Nanobody design against a DUF4268 domain-containing protein

The target is a DUF4268 domain-containing protein from Aquimarina algiphila.

Target sequence: MDFWKKYNKTIKMKLEEIQKQIEEILKSKLNHLKVSLDDNLETGDFVISVWWNDSEIELTGNYEHNESFMGNKKDILNIYNNEILPFIKSK

Starting nanobody, numbered sequentially along its chain: QVQLQESGGGLVQPGGSLRLSCAASGTIFKLSAMGWYRQAPGKERELVASIDSRGKTYYAESVEGRFTISRDNVKNTLYLQMNSLKPEDTAMYYCRDFIRKSWGQGTQVTVSS

This is the structural model for those sequences.
């Protein structure tokens, strides 16, 4: 296995791919799912936020639940494995 | 539809303190994740602090230990307590609603001797 290929795969997990994974897995399980990503390329800080409802009826401009994953991309593997994945699996 | 209005900025000496406020409209505030961003001259807008609907917080490394984000869901207001201010904290400070991806107008903080 090429060193650079392995290095890139393990360390450069993209925040947009994580956002998409949350959306794809949870879209069929949760009502009115919304996932957002705010990041800063210069500092590496990010916020991934997830909103959903128990109710099928949309509350105008309102959500019933929120979960956010906040940190820096230097810690992304730790945040993914210890916070994001357990959240996804709990649904 | 959501309006965000920042206030509390001003001119302070190094080591001083300021408390910023962001008034948000509507009943959705308590379910929003919210944040403070800042933009210094010649730089891109950057995250300072964020808080989710349950009160979990995050701080940029440059401000951790000096700034405290908080929220008052009765008053629909987001706060940033800024202590031990440094010249490098000089910036326009913006409130952000992560659900609606909306910004306030900003409030200027200037730290100068």
């Amino acid at each position: 296995m090429d060193f650079w290929k392995k290095y890139n795969k393990t360390i450069k997990m993209k925040l947009e791919e994580i956002q998409k994974q949350i959306e794809e897995i949870l879209k069929s399980k949760l009502n009115h799912l919304k996932v957002s990503l705010d990041d800063n390329l210069e500092t590496g800080d990010f916020v991934i936020s997830v909103w959903w409802n128990d109710s099928e009826i949309e509350l105008t401009g309102n959500y019933e639940h929120n979960e956010s994953f906040m940190g820096n991309k230097k810690d992304i593997l730790n945040i993914y494995n210890n916070e994001i994945l357990p959240f996804i699996k709990s649904k | 539809q959501v309006q965000l209005q920042e206030s509390g900025g001003g001119l302070v000496q190094p080591g001083g303190s300021l408390r910023l406020s962001c008034a948000a409209s509507g009943t959705i505030f308590k379910l929003s994740a919210m944040g403070w961003y800042r933009q210094a001259p010649g730089k891109e807008r950057e995250l300072v602090a964020s808080i989710d609907s349950r009160g979990k917080t995050y701080y940029a490394e440059s401000v951790e230990g000096r700034f405290t984000i908080s929220r008052d869901n009765v008053k629909n207001t987001l706060y940033l307590q800024m202590n031990s201010l440094k010249p490098e904290d000089t910036a326009m400070y913006y409130c952000r609603d992560f659900i609606r991806k909306s910004w306030g107008q900003g409030t200027q903080v200037t730290v100068s001797s």

All structures here are computer models, and every effect on binding is predicted from their interfaces rather than measured.

The first variant is Ile99→Phe, in the nanobody's CDR3. Ile99 lies against the target's Trp51 and Tyr63, and its backbone hydrogen-bonds to target Lys34. Predicted affinity is higher, and this variant becomes the parent sequence. Phe99 keeps those contacts and also packs against Lys34, while the binder's Ile28 loses touch with target Asn62. The broader ring probably covers more of a patch formed by aromatic side chains and the hydrocarbon stem of a lysine.

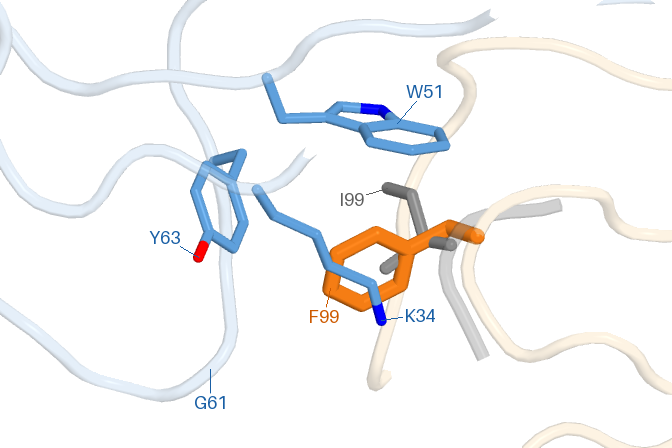
Ile99→Phe beside target Lys34, Trp51 and Tyr63, with the old side chain gray, the new one orange and target residues blue. In every panel, a dashed line is a polar contact in that particular model; the text follows the consensus of the predictions, so the two can differ.

Phe99→Val puts a small, branched side chain where the ring meets target Lys34, Trp51 and Tyr63. The result is a large predicted loss, and the complex cannot be modelled with confidence. Valine is hydrophobic, but may be too short to span this patch.

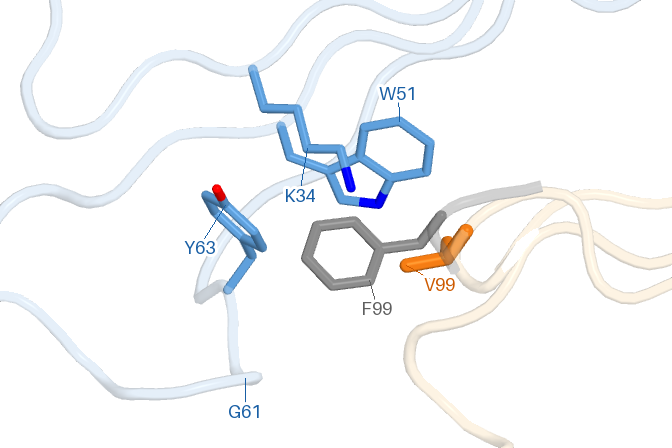
Phe99→Val with target Lys34, Trp51 and Tyr63.

In CDR2, Tyr58→Phe removes the hydroxyl from a residue that hydrogen-bonds to target Asp45 and rests on Asp45, Met70 and Gly71. This variant ranks lower than the parent sequence. The ring keeps its packing, but the hydrogen bond is gone, and the binder's Asp52 now sits near the like-charged target Glu67. The missing bond to Asp45 is the simplest explanation.

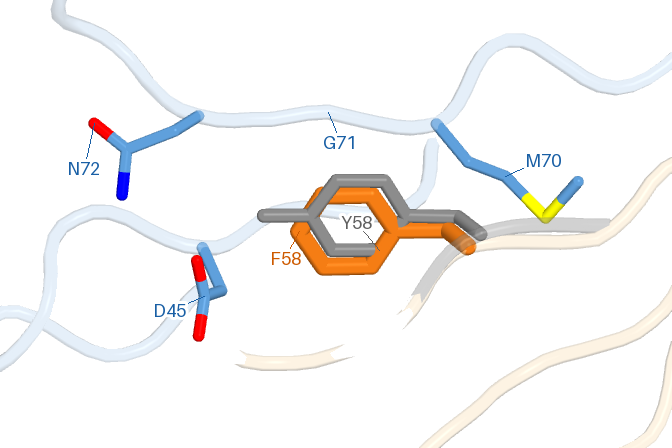
Tyr58→Phe with target Asp45, Met70 and Gly71.

Phe99→Lys offers a long, positively charged chain in place of the ring on target Lys34, Trp51 and Tyr63. The swap is predicted to be damaging. Lys99 keeps the backbone hydrogen bond and reaches both aromatic residues, and the binder's Ile28 regains target Asn62, but the packing on Lys34 disappears. A positive charge is probably a poor neighbor for that lysine.

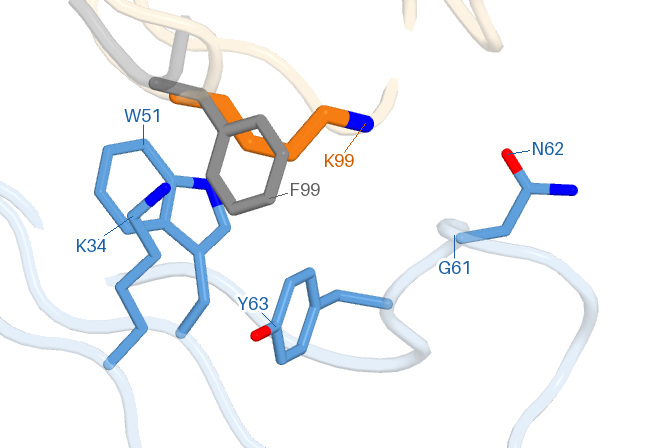
Phe99→Lys with target Lys34, Trp51 and Tyr63.

Lys56→Phe changes a CDR2 residue that lies along target Met70 and forms a salt bridge with Glu83, on a target helix. Predicted affinity is lower. Phe56 only grazes Met70, and although the binder's Leu31 picks up target Glu64, the salt bridge is lost. The ring appears to give up a charge pair without finding useful packing in return.

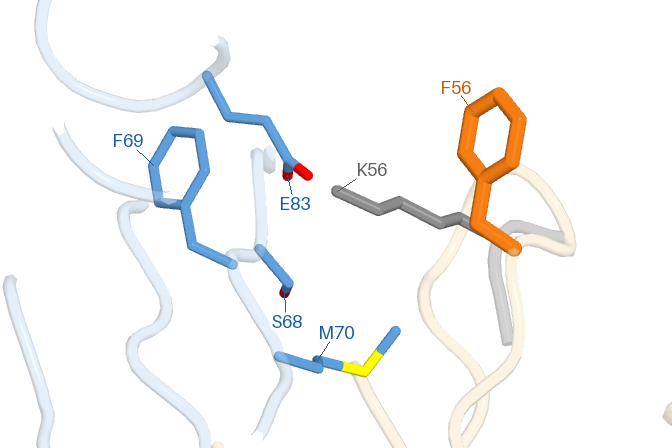
Lys56→Phe with target Ser68, Met70 and Glu83.

Asp52→Leu, also in CDR2, puts a hydrophobic side chain where the aspartate sits against target Ser68 and Met70. It ranks far lower, and no reliable binding arrangement emerges. Asp52 has no salt bridge to the target to lose, so the cause is uncertain. A compact polar residue may be needed to fit here or to hold the loop's shape.

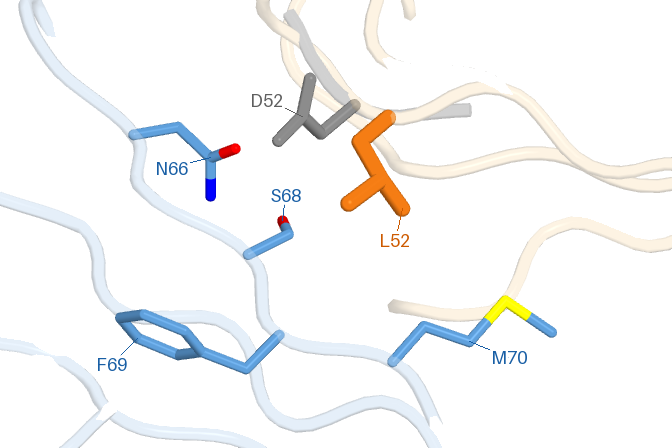
Asp52→Leu with target Asn66, Ser68 and Met70.

Asp52→Tyr tries a large ring with a polar tip against the same target residues, Ser68 and Met70. Predicted affinity is much lower, again without a trustworthy model of the complex. Leucine and tyrosine both add bulk and remove the charge, so crowding is plausible but cannot be separated from loss of the carboxylate.

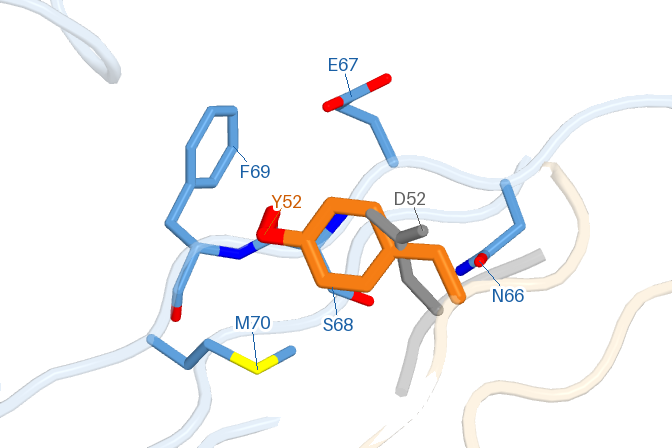
Asp52→Tyr with target Asn66, Glu67, Ser68 and Met70.

Ser50→Lys lengthens a CDR2 residue that only brushes target Val47 and Met70. The swap is predicted to be severely damaging, and the nanobody's placement becomes uncertain. Serine's light contact need not mean spare room: a long, charged chain may be hard to bury beside these nonpolar residues.

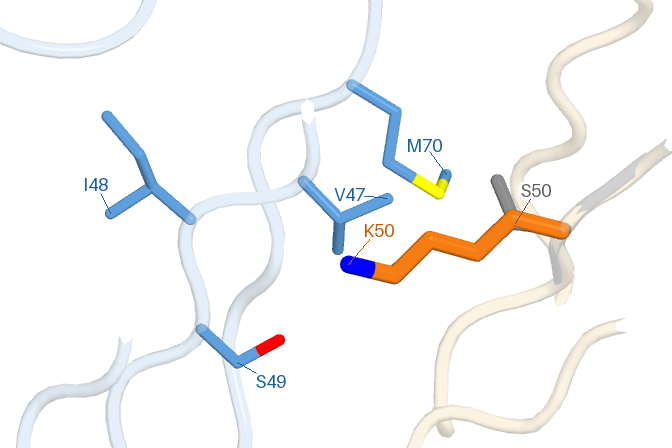
Ser50→Lys, with the variant laid onto the parent sequence's pose, near target Val47, Ser49 and Met70.

Tyr58→Ser keeps a hydroxyl but removes the ring that covers target Asp45, Met70 and Gly71 and positions the hydrogen bond to Asp45. This brings a large predicted loss. Ser58 touches only Met70, its hydroxyl apparently too close to the backbone to reach Asp45. Since phenylalanine costs less, the ring seems to matter in its own right.

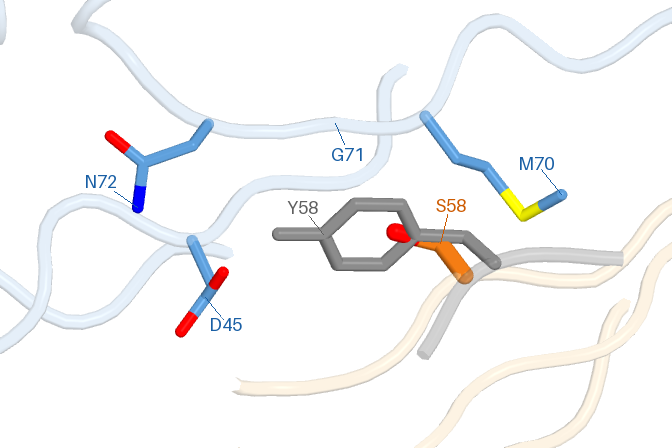
Tyr58→Ser with target Asp45, Met70 and Gly71.

Lys56→Ser shortens the side chain that runs past target Met70 to pair with Glu83. The variant ranks lower. Ser56 has no salt bridge and hardly meets Met70, and the binder's Asp52 slips off target Ser68. A small polar residue and a large aromatic one both fall short, which suggests that lysine's combination of reach and charge is what counts.

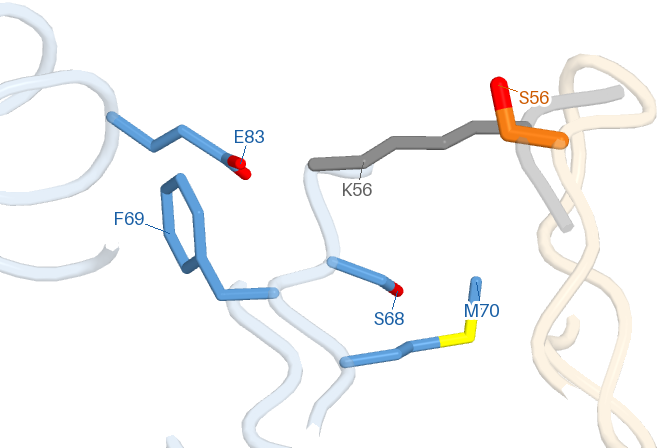
Lys56→Ser with target Ser68, Met70 and Glu83.

Phe99→Thr places a short polar residue at the contact with target Lys34, Trp51 and Tyr63. Predicted affinity falls sharply, and the models offer no dependable pose. Threonine resembles valine in size and shape. Branching near the backbone is unlikely to be the whole problem, since isoleucine shares it and holds a pose, so insufficient reach is the likelier cause.

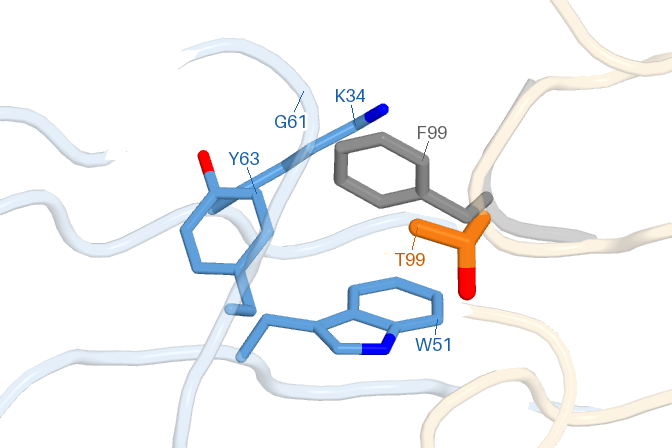
Phe99→Thr with target Lys34, Trp51 and Tyr63.

Phe99→Glu brings a negative charge to the ring's place against target Lys34, Trp51 and Tyr63. The swap is predicted to be tolerated, ranking about level with the parent sequence, which keeps Phe99. Glu99 retains the backbone hydrogen bond and the contacts with both aromatics, but does not pack on Lys34. General attraction to that lysine could compensate and would explain why glutamate fares better than lysine, though no salt bridge appears.

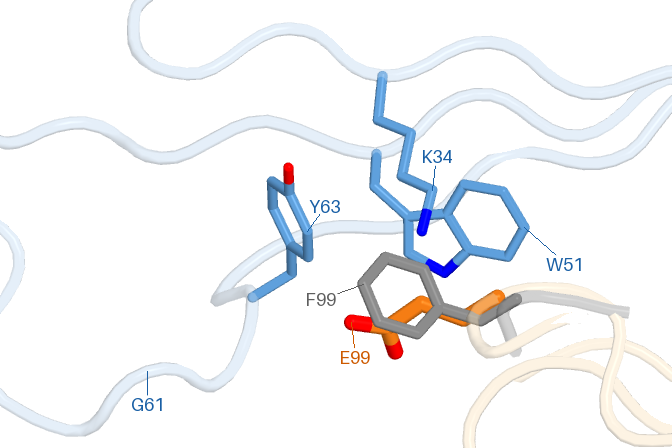
Phe99→Glu with target Lys34, Trp51 and Tyr63.

Phe98→Tyr adds a hydroxyl to the neighboring CDR3 ring, which in the parent sequence rests on target Asp38 and Val47. There is a predicted gain, and the variant carrying Tyr98 and Phe99 becomes the parent sequence. Tyr98 keeps both contacts and also meets Trp51. Elsewhere, the binder's Leu31 gains target Glu64, its Tyr37 loses a hydrogen bond to target Asp38, and its Asp52 leaves target Met70. The new hydroxyl shows no hydrogen bond to the target, so the benefit may come from better seating of the ring on these strands.

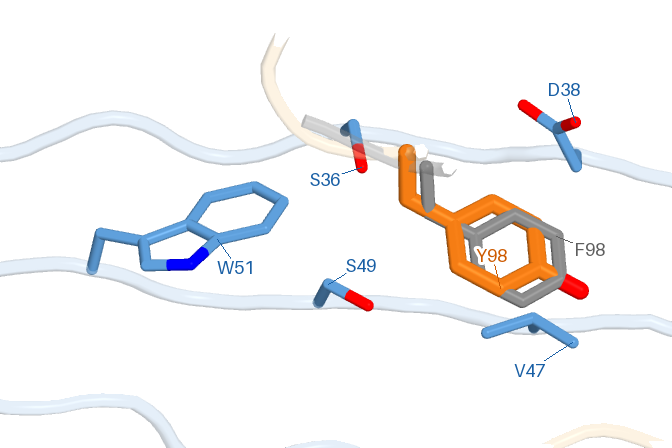
Phe98→Tyr with target Asp38, Val47 and Trp51.

Tyr58→Lys sets a positive charge where the tyrosine hydrogen-bonds to target Asp45 and packs on Asp45, Met70 and Gly71. It ranks far below the new parent sequence. Lys58 still touches Met70 and Gly71 but forms no salt bridge with Asp45, and the binder's Glu44 comes up against target Glu42, another acid. A flexible chain seems unable to stand in for a flat ring with a well-placed hydroxyl.

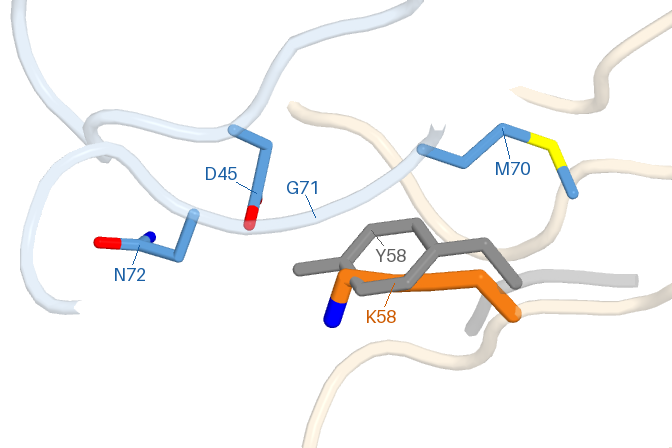
Tyr58→Lys with target Asp45, Met70 and Gly71.

In CDR1, Phe29→Ser shrinks a residue that has no persistent contact with the target. Predicted affinity is much lower. Ser29 makes no steady contact either, yet the nanobody shifts. Its Ser32 meets target Trp51, and its Ser50 and Asp52 settle on Met70. Meanwhile, its Leu31 and Asp52 leave target Glu64 and Ser68, respectively, and its Arg45 loses a backbone hydrogen bond to Asn40. Phe29 may support the loop from within the nanobody.

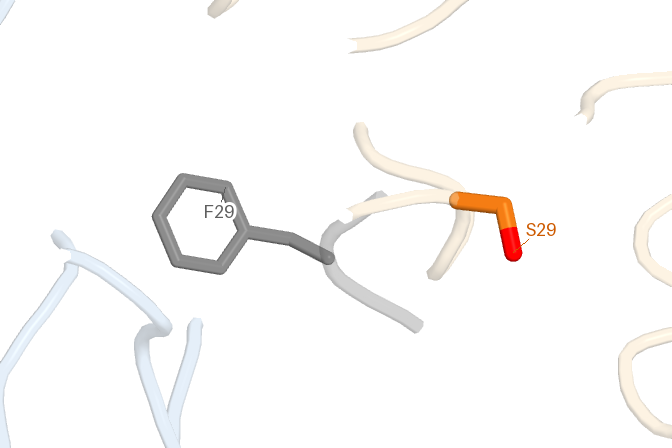
Phe29→Ser, with the parent binder laid onto the variant's pose and no target residue close enough to be drawn.

Phe29→Tyr keeps the ring and adds a hydroxyl at this position, where phenylalanine does not steadily touch the target. The predicted loss is large, and the pose moves. Tyr29 packs on target Asn62 and makes a backbone hydrogen bond to it, while the binder's Lys30 and Ser32 reach target Trp51 and Lys30 bonds to the backbone of Glu64. However, the binder's Leu31 leaves Glu64, and its Arg45 and Ser53 lose their backbone hydrogen bonds to target Asn40 and Asn66. Even a hydroxyl may disturb the way this ring holds CDR1.

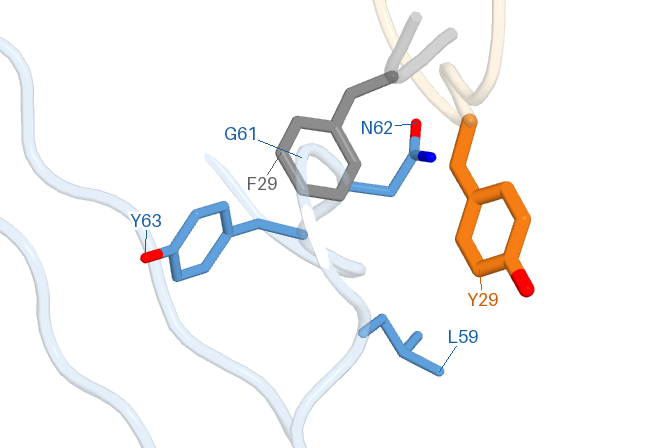
Phe29→Tyr with target Gly61, Asn62 and Tyr63.

Ser50→Gln extends a neutral polar chain from the serine that lightly touches target Val47 and Met70. This variant ranks lower. Gln50 packs on Met70 and hydrogen-bonds to target Asp45 and the backbone of Gly71. The binder's Tyr37 also gains target Thr43 and Asp45, and its Leu31 gains Asn66. Against that, the binder's Arg45 and Ser53 lose their backbone bonds to target Asn40 and Asn66, and its Asp52 leaves Ser68. As with lysine, extra length seems to unsettle the fit, here despite new hydrogen bonds.

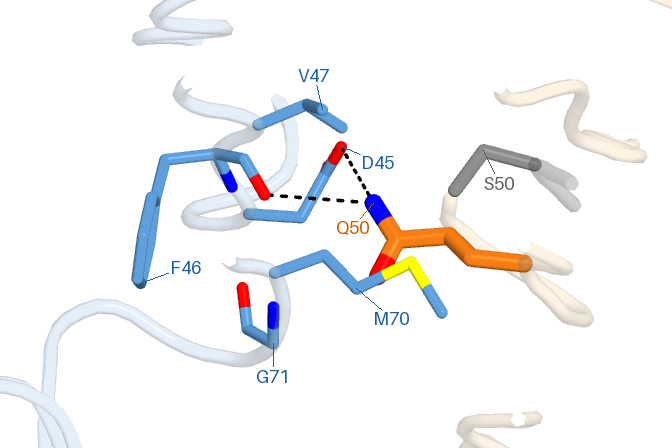
Ser50→Gln with target Asp45, Val47, Met70 and Gly71.

Phe29→Leu substitutes a nonaromatic hydrophobic side chain for the CDR1 ring that lacks a steady target partner. The swap is predicted to be strongly damaging. Leu29 touches target Asn62, while the binder's Leu31 loses Glu64, as it does with serine and tyrosine at position 29. These small contact changes do not explain so large a drop, but the pattern suggests that the loop depends on phenylalanine's particular shape.

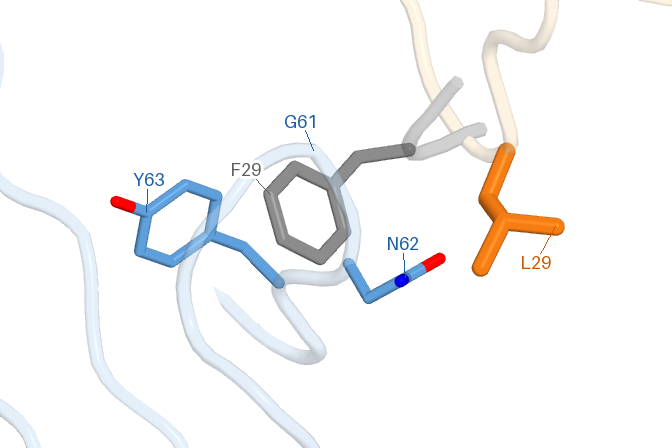
Phe29→Leu with target Gly61, Asn62 and Tyr63.

The best design overall is Ile99→Phe + Phe98→Tyr. Its predicted affinity is much higher than that of the starting nanobody, and its modelled interface carries moderate confidence.

Final sequence: QVQLQESGGGLVQPGGSLRLSCAASGTIFKLSAMGWYRQAPGKERELVASIDSRGKTYYAESVEGRFTISRDNVKNTLYLQMNSLKPEDTAMYYCRDYFRKSWGQGTQVTVSS

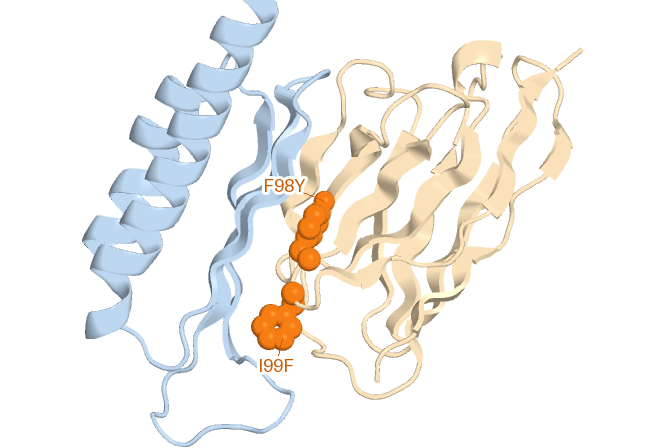
The whole final complex, with the target pale blue, the binder pale orange and the side chains that differ from the start as orange spheres.

The predictions favor aromatic CDR3 residues around the target's Trp51. At binder position 98, tyrosine is preferred to phenylalanine against target Asp38, Val47 and Trp51. Position 99 appears to need enough length to reach Trp51 and Tyr63: phenylalanine suits it, glutamate does about as well, isoleucine and lysine rank lower, and the short valine and threonine rank far lower.

In CDR2, the predictions favor Tyr58, with its ring on target Met70 and Gly71 and its hydroxyl on Asp45, and Lys56, which reaches target Glu83. They also favor keeping the compact Ser50 and Asp52, since every larger replacement tried ranks lower. The final model includes salt bridges from binder Arg54 to target Glu67 and from Arg96 to Asp38, along with hydrogen bonds from Ser53 to Asn66, though no swap tests these binder residues.

The predictions argue against replacing the binder's Phe29, even though it has no steady contact with the target, and against added bulk at positions 50 and 52. New contacts at positions 29 and 50 come with the loss of established ones and with lower predicted affinity, so the favored design fills out the CDR3 packing and leaves CDR1 and CDR2 as they are.